# Mutating an antibody Fv against thioredoxin

The target is thioredoxin from an unclassified Pseudomonas: MPLIPVHGLSDLRELLESTRRQHPSLLLVGSQQWPPCVELQPKIALLATVLPEIRFYAFNVDDYEEDFLHIPLMELFSARQIKYLPSQVLLPCNGEARVISTANVQEIEQELADMH

The starting Fv, numbered sequentially along each chain (H: heavy, L: light, with target residues unprefixed): VH: DVQLQESGPSLVKPSQTLSLTCSVTGDSIEFSPWSWIRKFPGNRLEYMGYVHDEEHLFYNPSLKSRISITRDTSKNQYYLDLNSVTTEDTATYYCANYNLKYWGQGTLVTVSA VL: DIVLTQSPATLSVTPGNSVSLSCRASQSIGNHLHWYQQKSHESPRLLIKFASTLLSGIPSRFSGSGSGTDFTLSINSVETEDFGMYFCQQGLKFPYTFGGGTKLEIK

Every structure and binding outcome here is a computed prediction, not a measurement.

## 1. H:Asp53Phe and L:Lys49Thr

H:Asp53 in CDR-H2 hydrogen-bonds to Tyr84 and rests against it, while the framework's L:Lys49 forms a salt bridge with Glu65. Do these mutations tighten or loosen binding?

They loosen it sharply, by the look of the prediction. The model cannot place the antibody with confidence, so there are no new contacts to inspect. Giving up two polar pairings at once is a plausible cause.

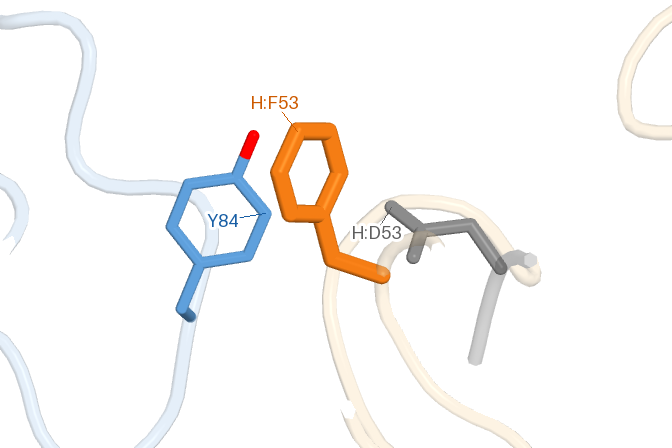
H:Asp53Phe beside Tyr84, with the old side chain gray, the new one orange and target residues blue. Each close-up shows one of several predicted models, with close polar atoms joined by dashes; the text counts only contacts that most of the models share.

## 2. H:Pro33Thr and L:Tyr96Phe

H:Pro33 in CDR-H1 lies against Trp34. L:Tyr96 in CDR-L3 touches Pro35 and hydrogen-bonds to the Gln33 backbone. Would this pair hurt binding?

Yes, it's predicted to hurt. Threonine still meets Trp34 and phenylalanine still meets Pro35, but the hydrogen bond goes with the hydroxyl. Losing proline's rigidity may also unsettle CDR-H1.

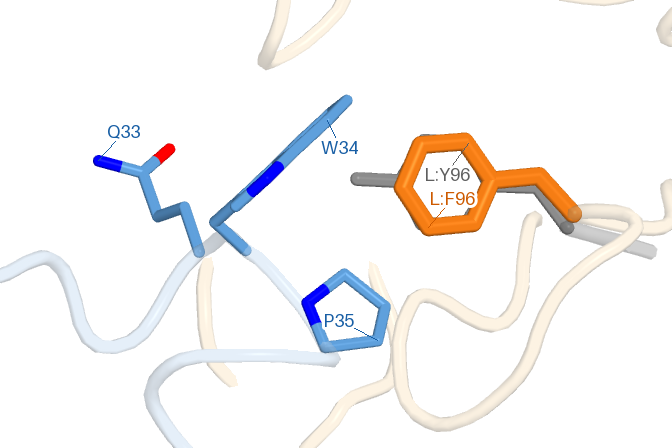
L:Tyr96Phe with Gln33, Trp34 and Pro35.

## 3. H:Asp27Gln and L:Gly91Tyr

H:Asp27 in CDR-H1 only grazes His70, as L:Gly91 in CDR-L3 does Pro35. Is a colleague right to expect weaker binding from this variant?

No, predicted binding is comparable, and the starting design stays. The glutamine brushes Phe68, the tyrosine settles against Gln33, and L:His34 gains a hydrogen bond to Gln33. Extra contacts need not add up to a better design.

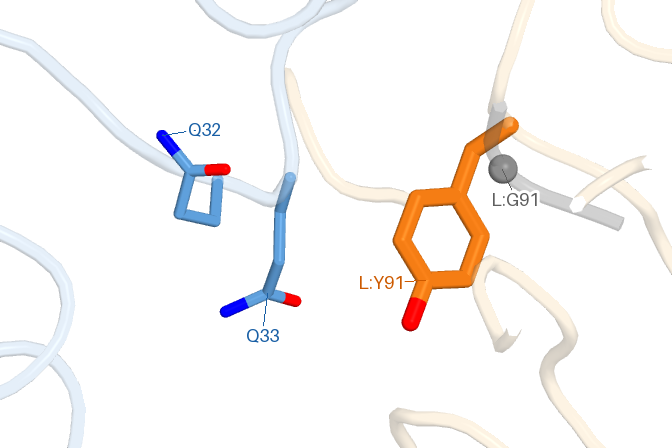
L:Gly91Tyr with Gln32 and Gln33.

## 4. H:Asn99Thr and L:Phe50Met

H:Asn99 in CDR-H3 sits against Gln33 and hydrogen-bonds to both it and Glu65. L:Phe50 in CDR-L2 covers Gln32 and Gln33. Does changing them improve, impair or maintain binding?

It likely improves it, and this variant becomes the current lead. Both new residues touch Gln33, though the asparagine's hydrogen bonds are gone. The gains come elsewhere: H:Asp27 hydrogen-bonds to His70, H:Phe31 reaches Ser78 and H:Tyr98 reaches Leu85. Perhaps the new side chains let the heavy chain seat more fully.

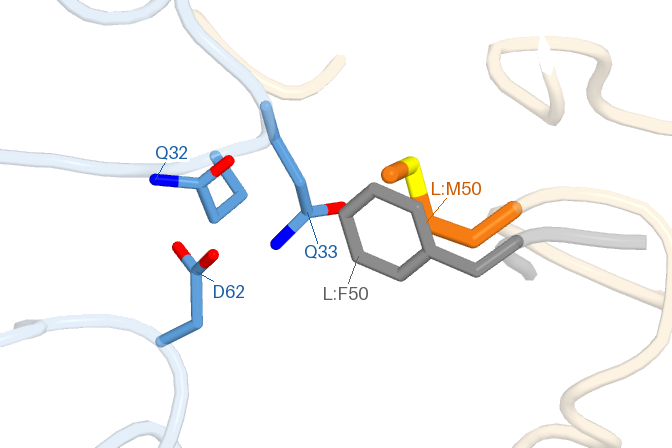
L:Phe50Met with Gln32, Gln33 and Asp62.

## 5. H:Pro33Ala and L:Phe94Gly

H:Pro33 contacts Trp34, and L:Phe94 in CDR-L3 lies across Trp34 and Pro35. Is the grip tighter or looser with alanine and glycine?

Much looser, it appears, with no reliable pose predicted. Both mutations strip nonpolar surface from around Trp34 and make their loops more flexible, which could explain the drop.

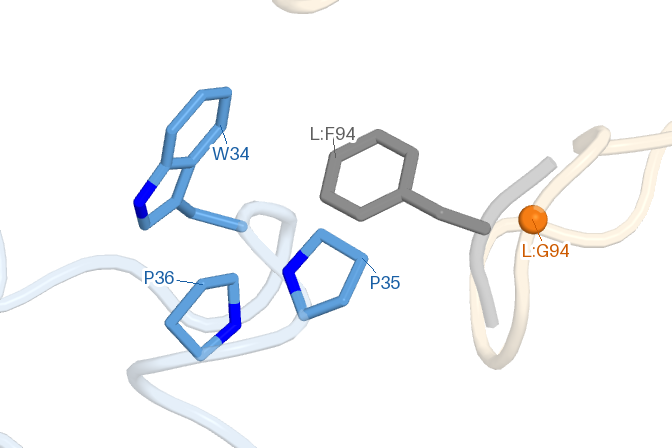
L:Phe94Gly with Trp34, Pro35 and Pro36.

## 6. H:Tyr50Pro and L:Phe94Trp

H:Tyr50 in CDR-H2 also leans on Trp34, which it shares with L:Phe94. Would proline and tryptophan here weaken binding?

Yes, the model expects them to. Both keep their partners, but H:His52 shifts its backbone hydrogen bond from Lys83 to Leu85, H:His56 leaves Tyr84 and L:Met50 leaves Gln33. Reshaping the pocket around Trp34 may nudge its neighbors out of place.

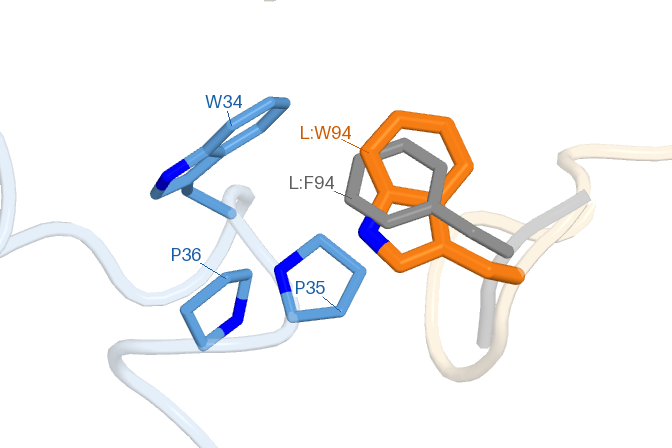
L:Phe94Trp with Trp34, Pro35 and Pro36.

## 7. H:His52Gln and L:Leu92Lys

H:His52 in CDR-H2 touches Tyr84 and hydrogen-bonds to the Lys83 backbone. L:Leu92 in CDR-L3 skims Pro35 and Val38. Would a skeptic be right that this variant binds more poorly?

No, it is predicted to bind more strongly, and it takes over as the current lead. The glutamine hydrogen-bonds to the Leu85 backbone, and H:Phe31 trades Ser78 for hydrophobic Met74, Phe77 and Ile82. The lysine hardly reaches Pro35. Better burial of H:Phe31 is a reasonable explanation, though neither mutation is tested alone.

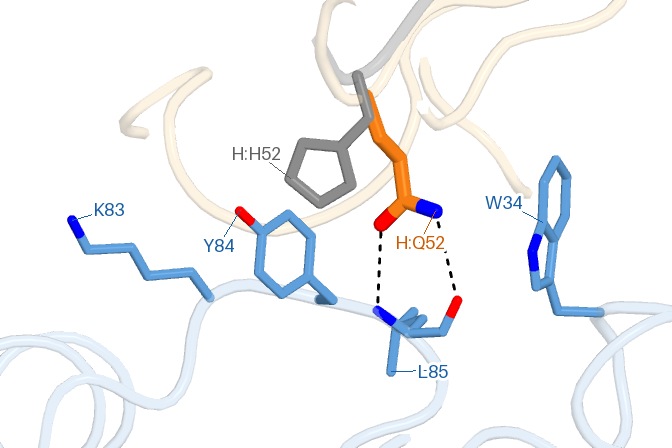
H:His52Gln with Trp34, Lys83, Tyr84 and Leu85.

## 8. H:Tyr98Asp and L:Tyr96Phe

In the current lead, H:Tyr98 in CDR-H3 spans Trp34 and Leu85, while L:Tyr96 meets Trp34 and Pro35. Should binding rise, fall or hold?

It likely falls. Aspartate keeps only Trp34, and phenylalanine only Pro35. The link from H:Asp27 to His70 and a salt bridge from H:Glu30 to Lys83 also disappear. A short, charged side chain is probably a poor substitute for a ring between two hydrophobic residues.

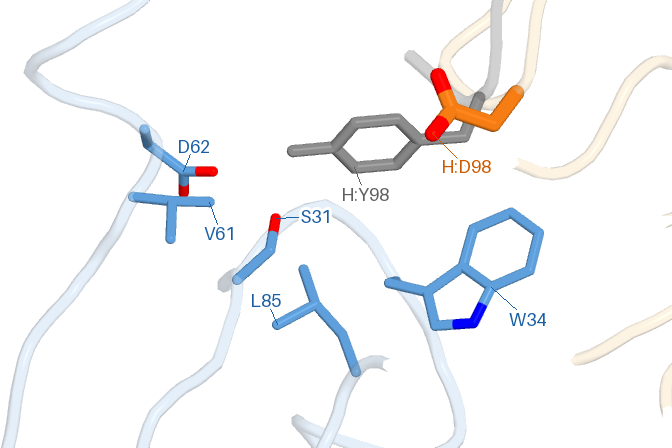
H:Tyr98Asp with Ser31, Trp34, Val61, Asp62 and Leu85.

## 9. H:Pro33Val and L:Phe94Tyr

H:Pro33 now touches Trp34 and Leu85, and L:Phe94 covers Trp34, Pro35 and Pro36. Do valine and tyrosine tighten or loosen binding?

They seem to loosen it greatly, leaving no trustworthy predicted complex. Both swaps look mild, but valine lacks proline's backbone constraint, and tyrosine brings a hydroxyl to a nonpolar patch. Either could be responsible.

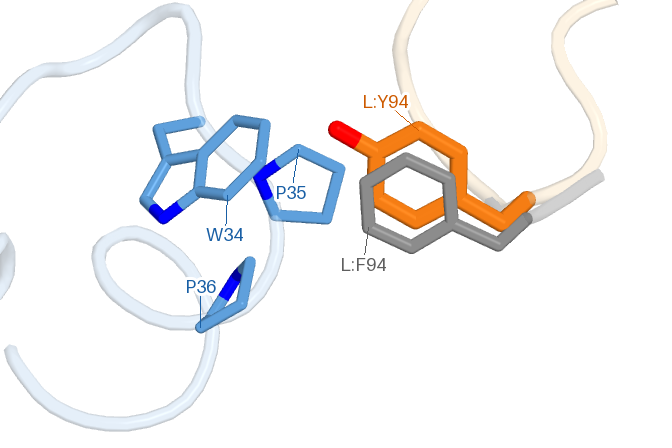
L:Phe94Tyr with Trp34, Pro35 and Pro36.

## 10. H:Thr99Ala and L:Gly91Thr

H:Thr99 rests on Gln33 and, in the current lead, hydrogen-bonds to Glu65. L:Gly91 is just within reach of Pro35. Would these mutations hurt?

Yes, badly, according to the prediction. Alanine barely reaches Gln33 or Glu65, and the new threonine only skims Gln33 and Pro35. The lost hydroxyl and packing at H:99 may matter, and new light-chain hydrogen bonds to the target backbone do not compensate.

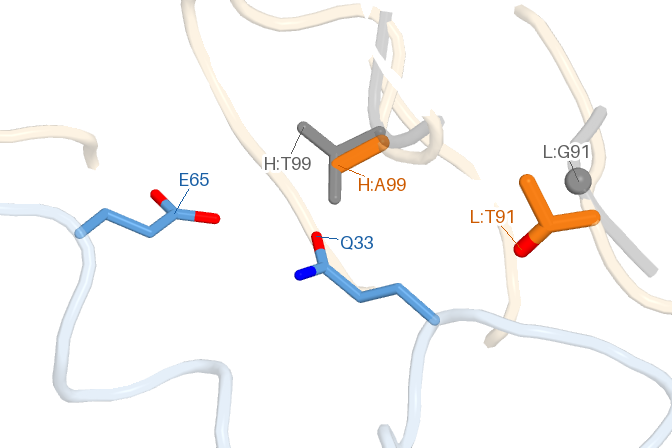
H:Thr99Ala and L:Gly91Thr with Gln33 and Glu65.

## 11. H:Phe31Trp and H:Tyr98Phe

H:Phe31 in CDR-H1 nestles among Met74, Phe77, Ile82, Lys83 and Leu85, while H:Tyr98 bridges Trp34 and Leu85. Is it fair to suspect that swapping these rings weakens binding?

Yes, predicted binding is far weaker. The new phenylalanine keeps both partners, but tryptophan retains only Lys83, and neighboring CDR-H1 residues lose their holds on His70, Lys83 and Leu85. This suggests that the larger ring does not fit the hydrophobic pocket.

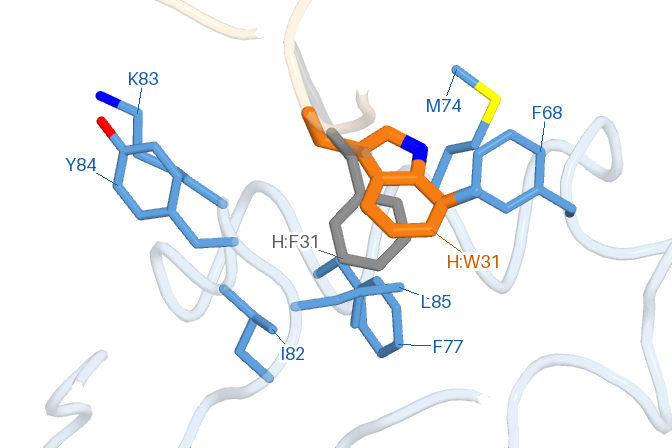
H:Phe31Trp with Phe68, Met74, Phe77, Ile82, Lys83, Tyr84 and Leu85.

## 12. L:Ser56Asp and L:Tyr96Glu

L:Ser56 in CDR-L2 lightly touches Glu66, and L:Tyr96 sits against Trp34 and Pro35. Do two acids improve, impair or maintain binding?

They likely impair it. The aspartate lands near the like charge of Glu66, and the glutamate keeps Pro35 but loses Trp34. Repulsion and the missing ring could both contribute.

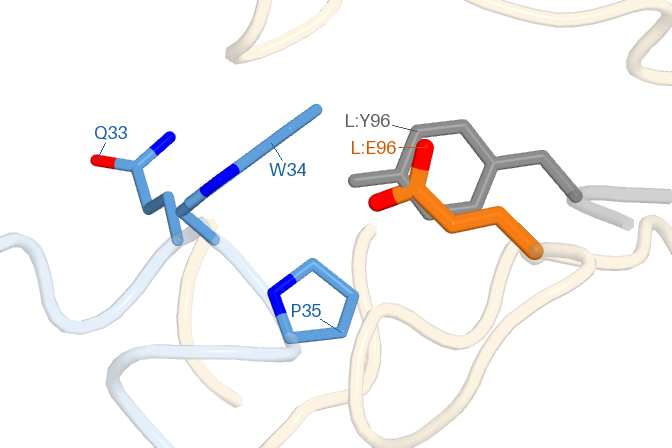
L:Tyr96Glu with Gln33, Trp34 and Pro35.

## 13. H:Asp53Asn and L:Phe94Lys

H:Asp53 still hydrogen-bonds to Tyr84, and L:Phe94 lies along Trp34, Pro35 and Pro36. Is binding tighter or looser with asparagine and lysine?

Far looser, in the model. Asparagine merely brushes Lys83 and Tyr84, while lysine holds only Pro36. A charged, flexible chain probably cannot replace a flat ring on this nonpolar surface.

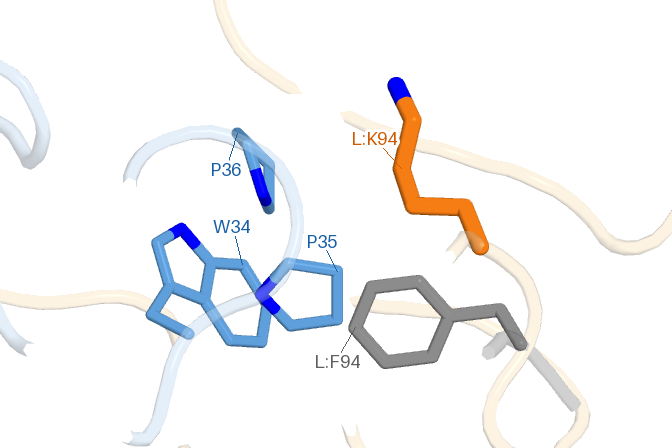
L:Phe94Lys with Trp34, Pro35 and Pro36.

## 14. H:Asp53Thr and L:Tyr96Phe

This variant again changes H:Asp53, the partner of Tyr84, along with L:Tyr96 on Trp34 and Pro35. Would it hurt binding?

No, there is likely no real effect, and the current lead stays. Threonine loses the hydrogen bond, but H:Gln52 moves against Tyr84, and phenylalanine keeps both contacts. The aspartate and the tyrosine hydroxyl look dispensable here, which casts more suspicion on the mutations paired with these positions earlier.

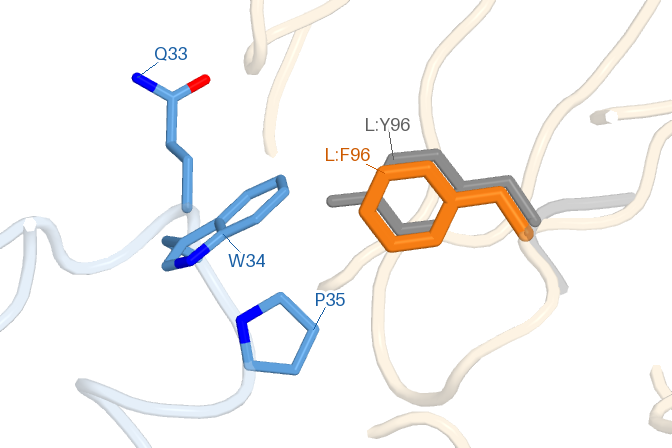
L:Tyr96Phe with Gln33, Trp34 and Pro35.

## 15. H:Tyr102Phe and L:Lys49Leu

H:Tyr102 in CDR-H3 has only a faint contact with Glu65, as L:Lys49 now does with Gln33 and Asp62. Might a colleague be right that this variant binds more poorly?

Yes, and by a wide predicted margin. Phenylalanine presses on Glu65 and leucine on Gln33, while contacts elsewhere with Leu85, Gln33 and Trp34 are lost. Removing a positive charge and a hydroxyl near target acids may be costly, though the contacts don't fully explain so large a drop.

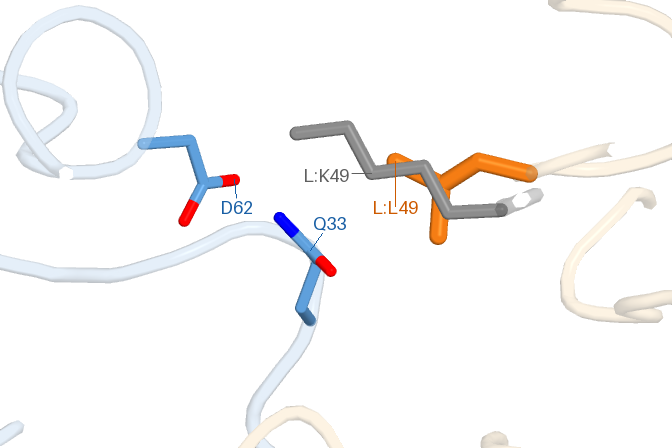
L:Lys49Leu with Gln33 and Asp62.

## 16. H:Thr99Glu and L:Leu55Ile

H:Thr99 engages Gln33 and Glu65, and L:Leu55 in CDR-L2 grazes Glu66. Will binding be better, worse or unchanged?

Likely worse. Glutamate hydrogen-bonds to Gln33 but sits close to Asp62 and Glu65, and isoleucine makes no lasting contact. H:Phe31 also slips off Ile82 and Leu85. Repulsion from the acidic patch plausibly outweighs the new bond.

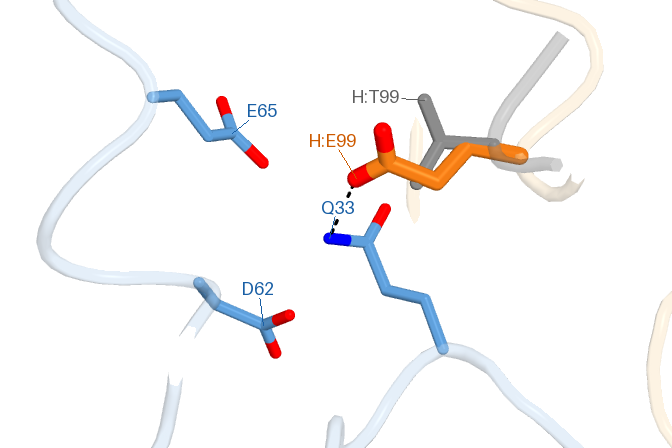
H:Thr99Glu with Gln33, Asp62 and Glu65.

## 17. H:His56Arg and L:His32Tyr

H:His56 in CDR-H2 leans on Tyr84, and L:His32 in CDR-L1 barely reaches Gln32 and Val38. Do arginine and tyrosine tighten or loosen binding?

They tighten it, by the look of the prediction, making this the current lead. Arginine keeps Tyr84 and hydrogen-bonds to the Ser101 backbone, while tyrosine settles on Val38. H:Ser32 also gains a backbone-to-backbone hydrogen bond with Lys83. Both longer side chains seem to reach surface that the histidines could not.

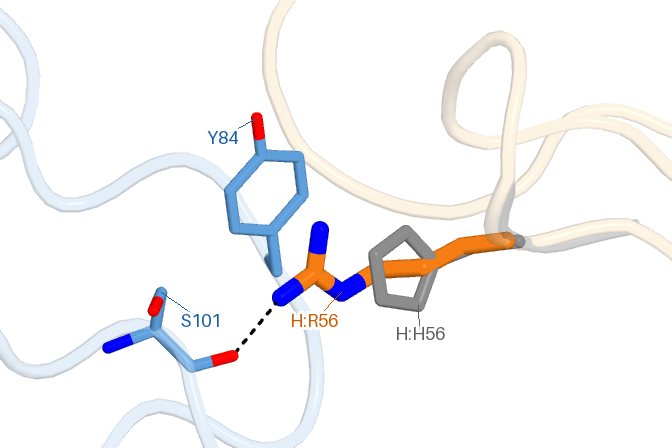
H:His56Arg with Tyr84 and Ser101.

## 18. H:Ser32Asn and H:Tyr98Ala

H:Ser32 in CDR-H1 pairs its backbone with that of Lys83, and H:Tyr98 touches the target's Ser31, Trp34 and Leu85. Would asparagine and alanine do harm?

Yes, the predicted harm is large. Asparagine has no stable contact, alanine keeps only Trp34, and CDR-H1 loses packing against His70, Phe77 and Lys83. Removing the ring probably leaves a gap, while the larger residue at H:32 may disturb the loop.

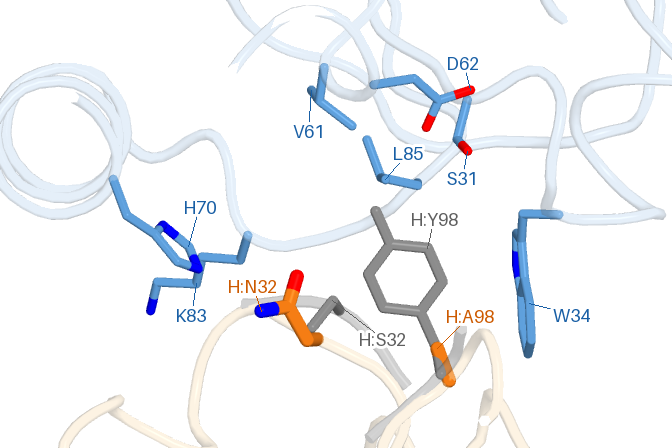
H:Tyr98Ala and H:Ser32Asn with the target's Ser31, Trp34, Val61, Asp62, His70, Lys83 and Leu85.

## What this target wants

The best design is variant 17, which carries H:His52Gln, H:His56Arg, H:Asn99Thr, L:His32Tyr, L:Phe50Met and L:Leu92Lys. It is predicted to bind far better than the start, with a confidently modelled interface.

Its sequence: VH: DVQLQESGPSLVKPSQTLSLTCSVTGDSIEFSPWSWIRKFPGNRLEYMGYVQDEERLFYNPSLKSRISITRDTSKNQYYLDLNSVTTEDTATYYCANYTLKYWGQGTLVTVSA VL: DIVLTQSPATLSVTPGNSVSLSCRASQSIGNYLHWYQQKSHESPRLLIKMASTLLSGIPSRFSGSGSGTDFTLSINSVETEDFGMYFCQQGKKFPYTFGGGTKLEIK

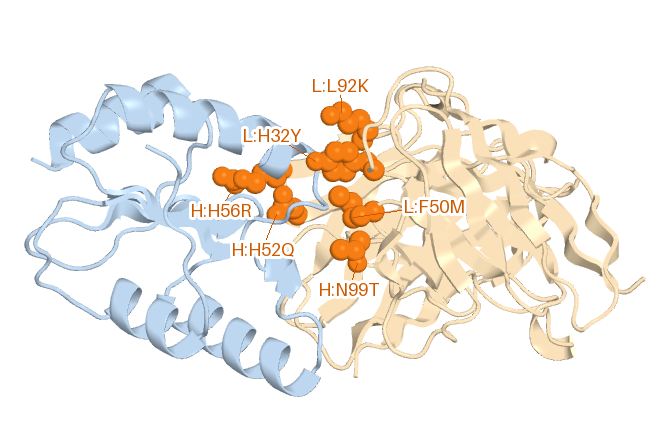
The whole final complex, with the target pale blue, the binder pale orange and side chains that differ from the start as orange spheres.

Because mutations came in pairs, individual roles are inferred. The predictions favor a ring-lined pocket around Trp34, Pro35 and Pro36, built from H:Pro33, H:Tyr50, H:Tyr98, L:Phe94 and L:Tyr96, with L:Tyr32 alongside on Val38. Every variant replacing H:Pro33, H:Tyr98 or L:Phe94 does worse, while L:96 can tolerate phenylalanine.

A second hydrophobic anchor is H:Phe31, against Met74, Phe77 and Leu85. Nearby, the models favor hydrogen bonds to exposed target backbone: H:Ser32 to Lys83, H:Gln52 to Leu85 and H:Arg56 to Ser101. H:Asp27 and H:Glu30 add polar links to His70 and Lys83, and H:53 can be aspartate or threonine.

By the acidic patch, the predictions favor a small, neutral, polar residue at H:99 and positive charge from L:Lys49 and H:Lys101, which both form salt bridges with Glu65 in the final design. They disfavor new acids near Asp62, Glu65 or Glu66, a bulkier ring at H:31, and small or charged replacements for the rings around Trp34.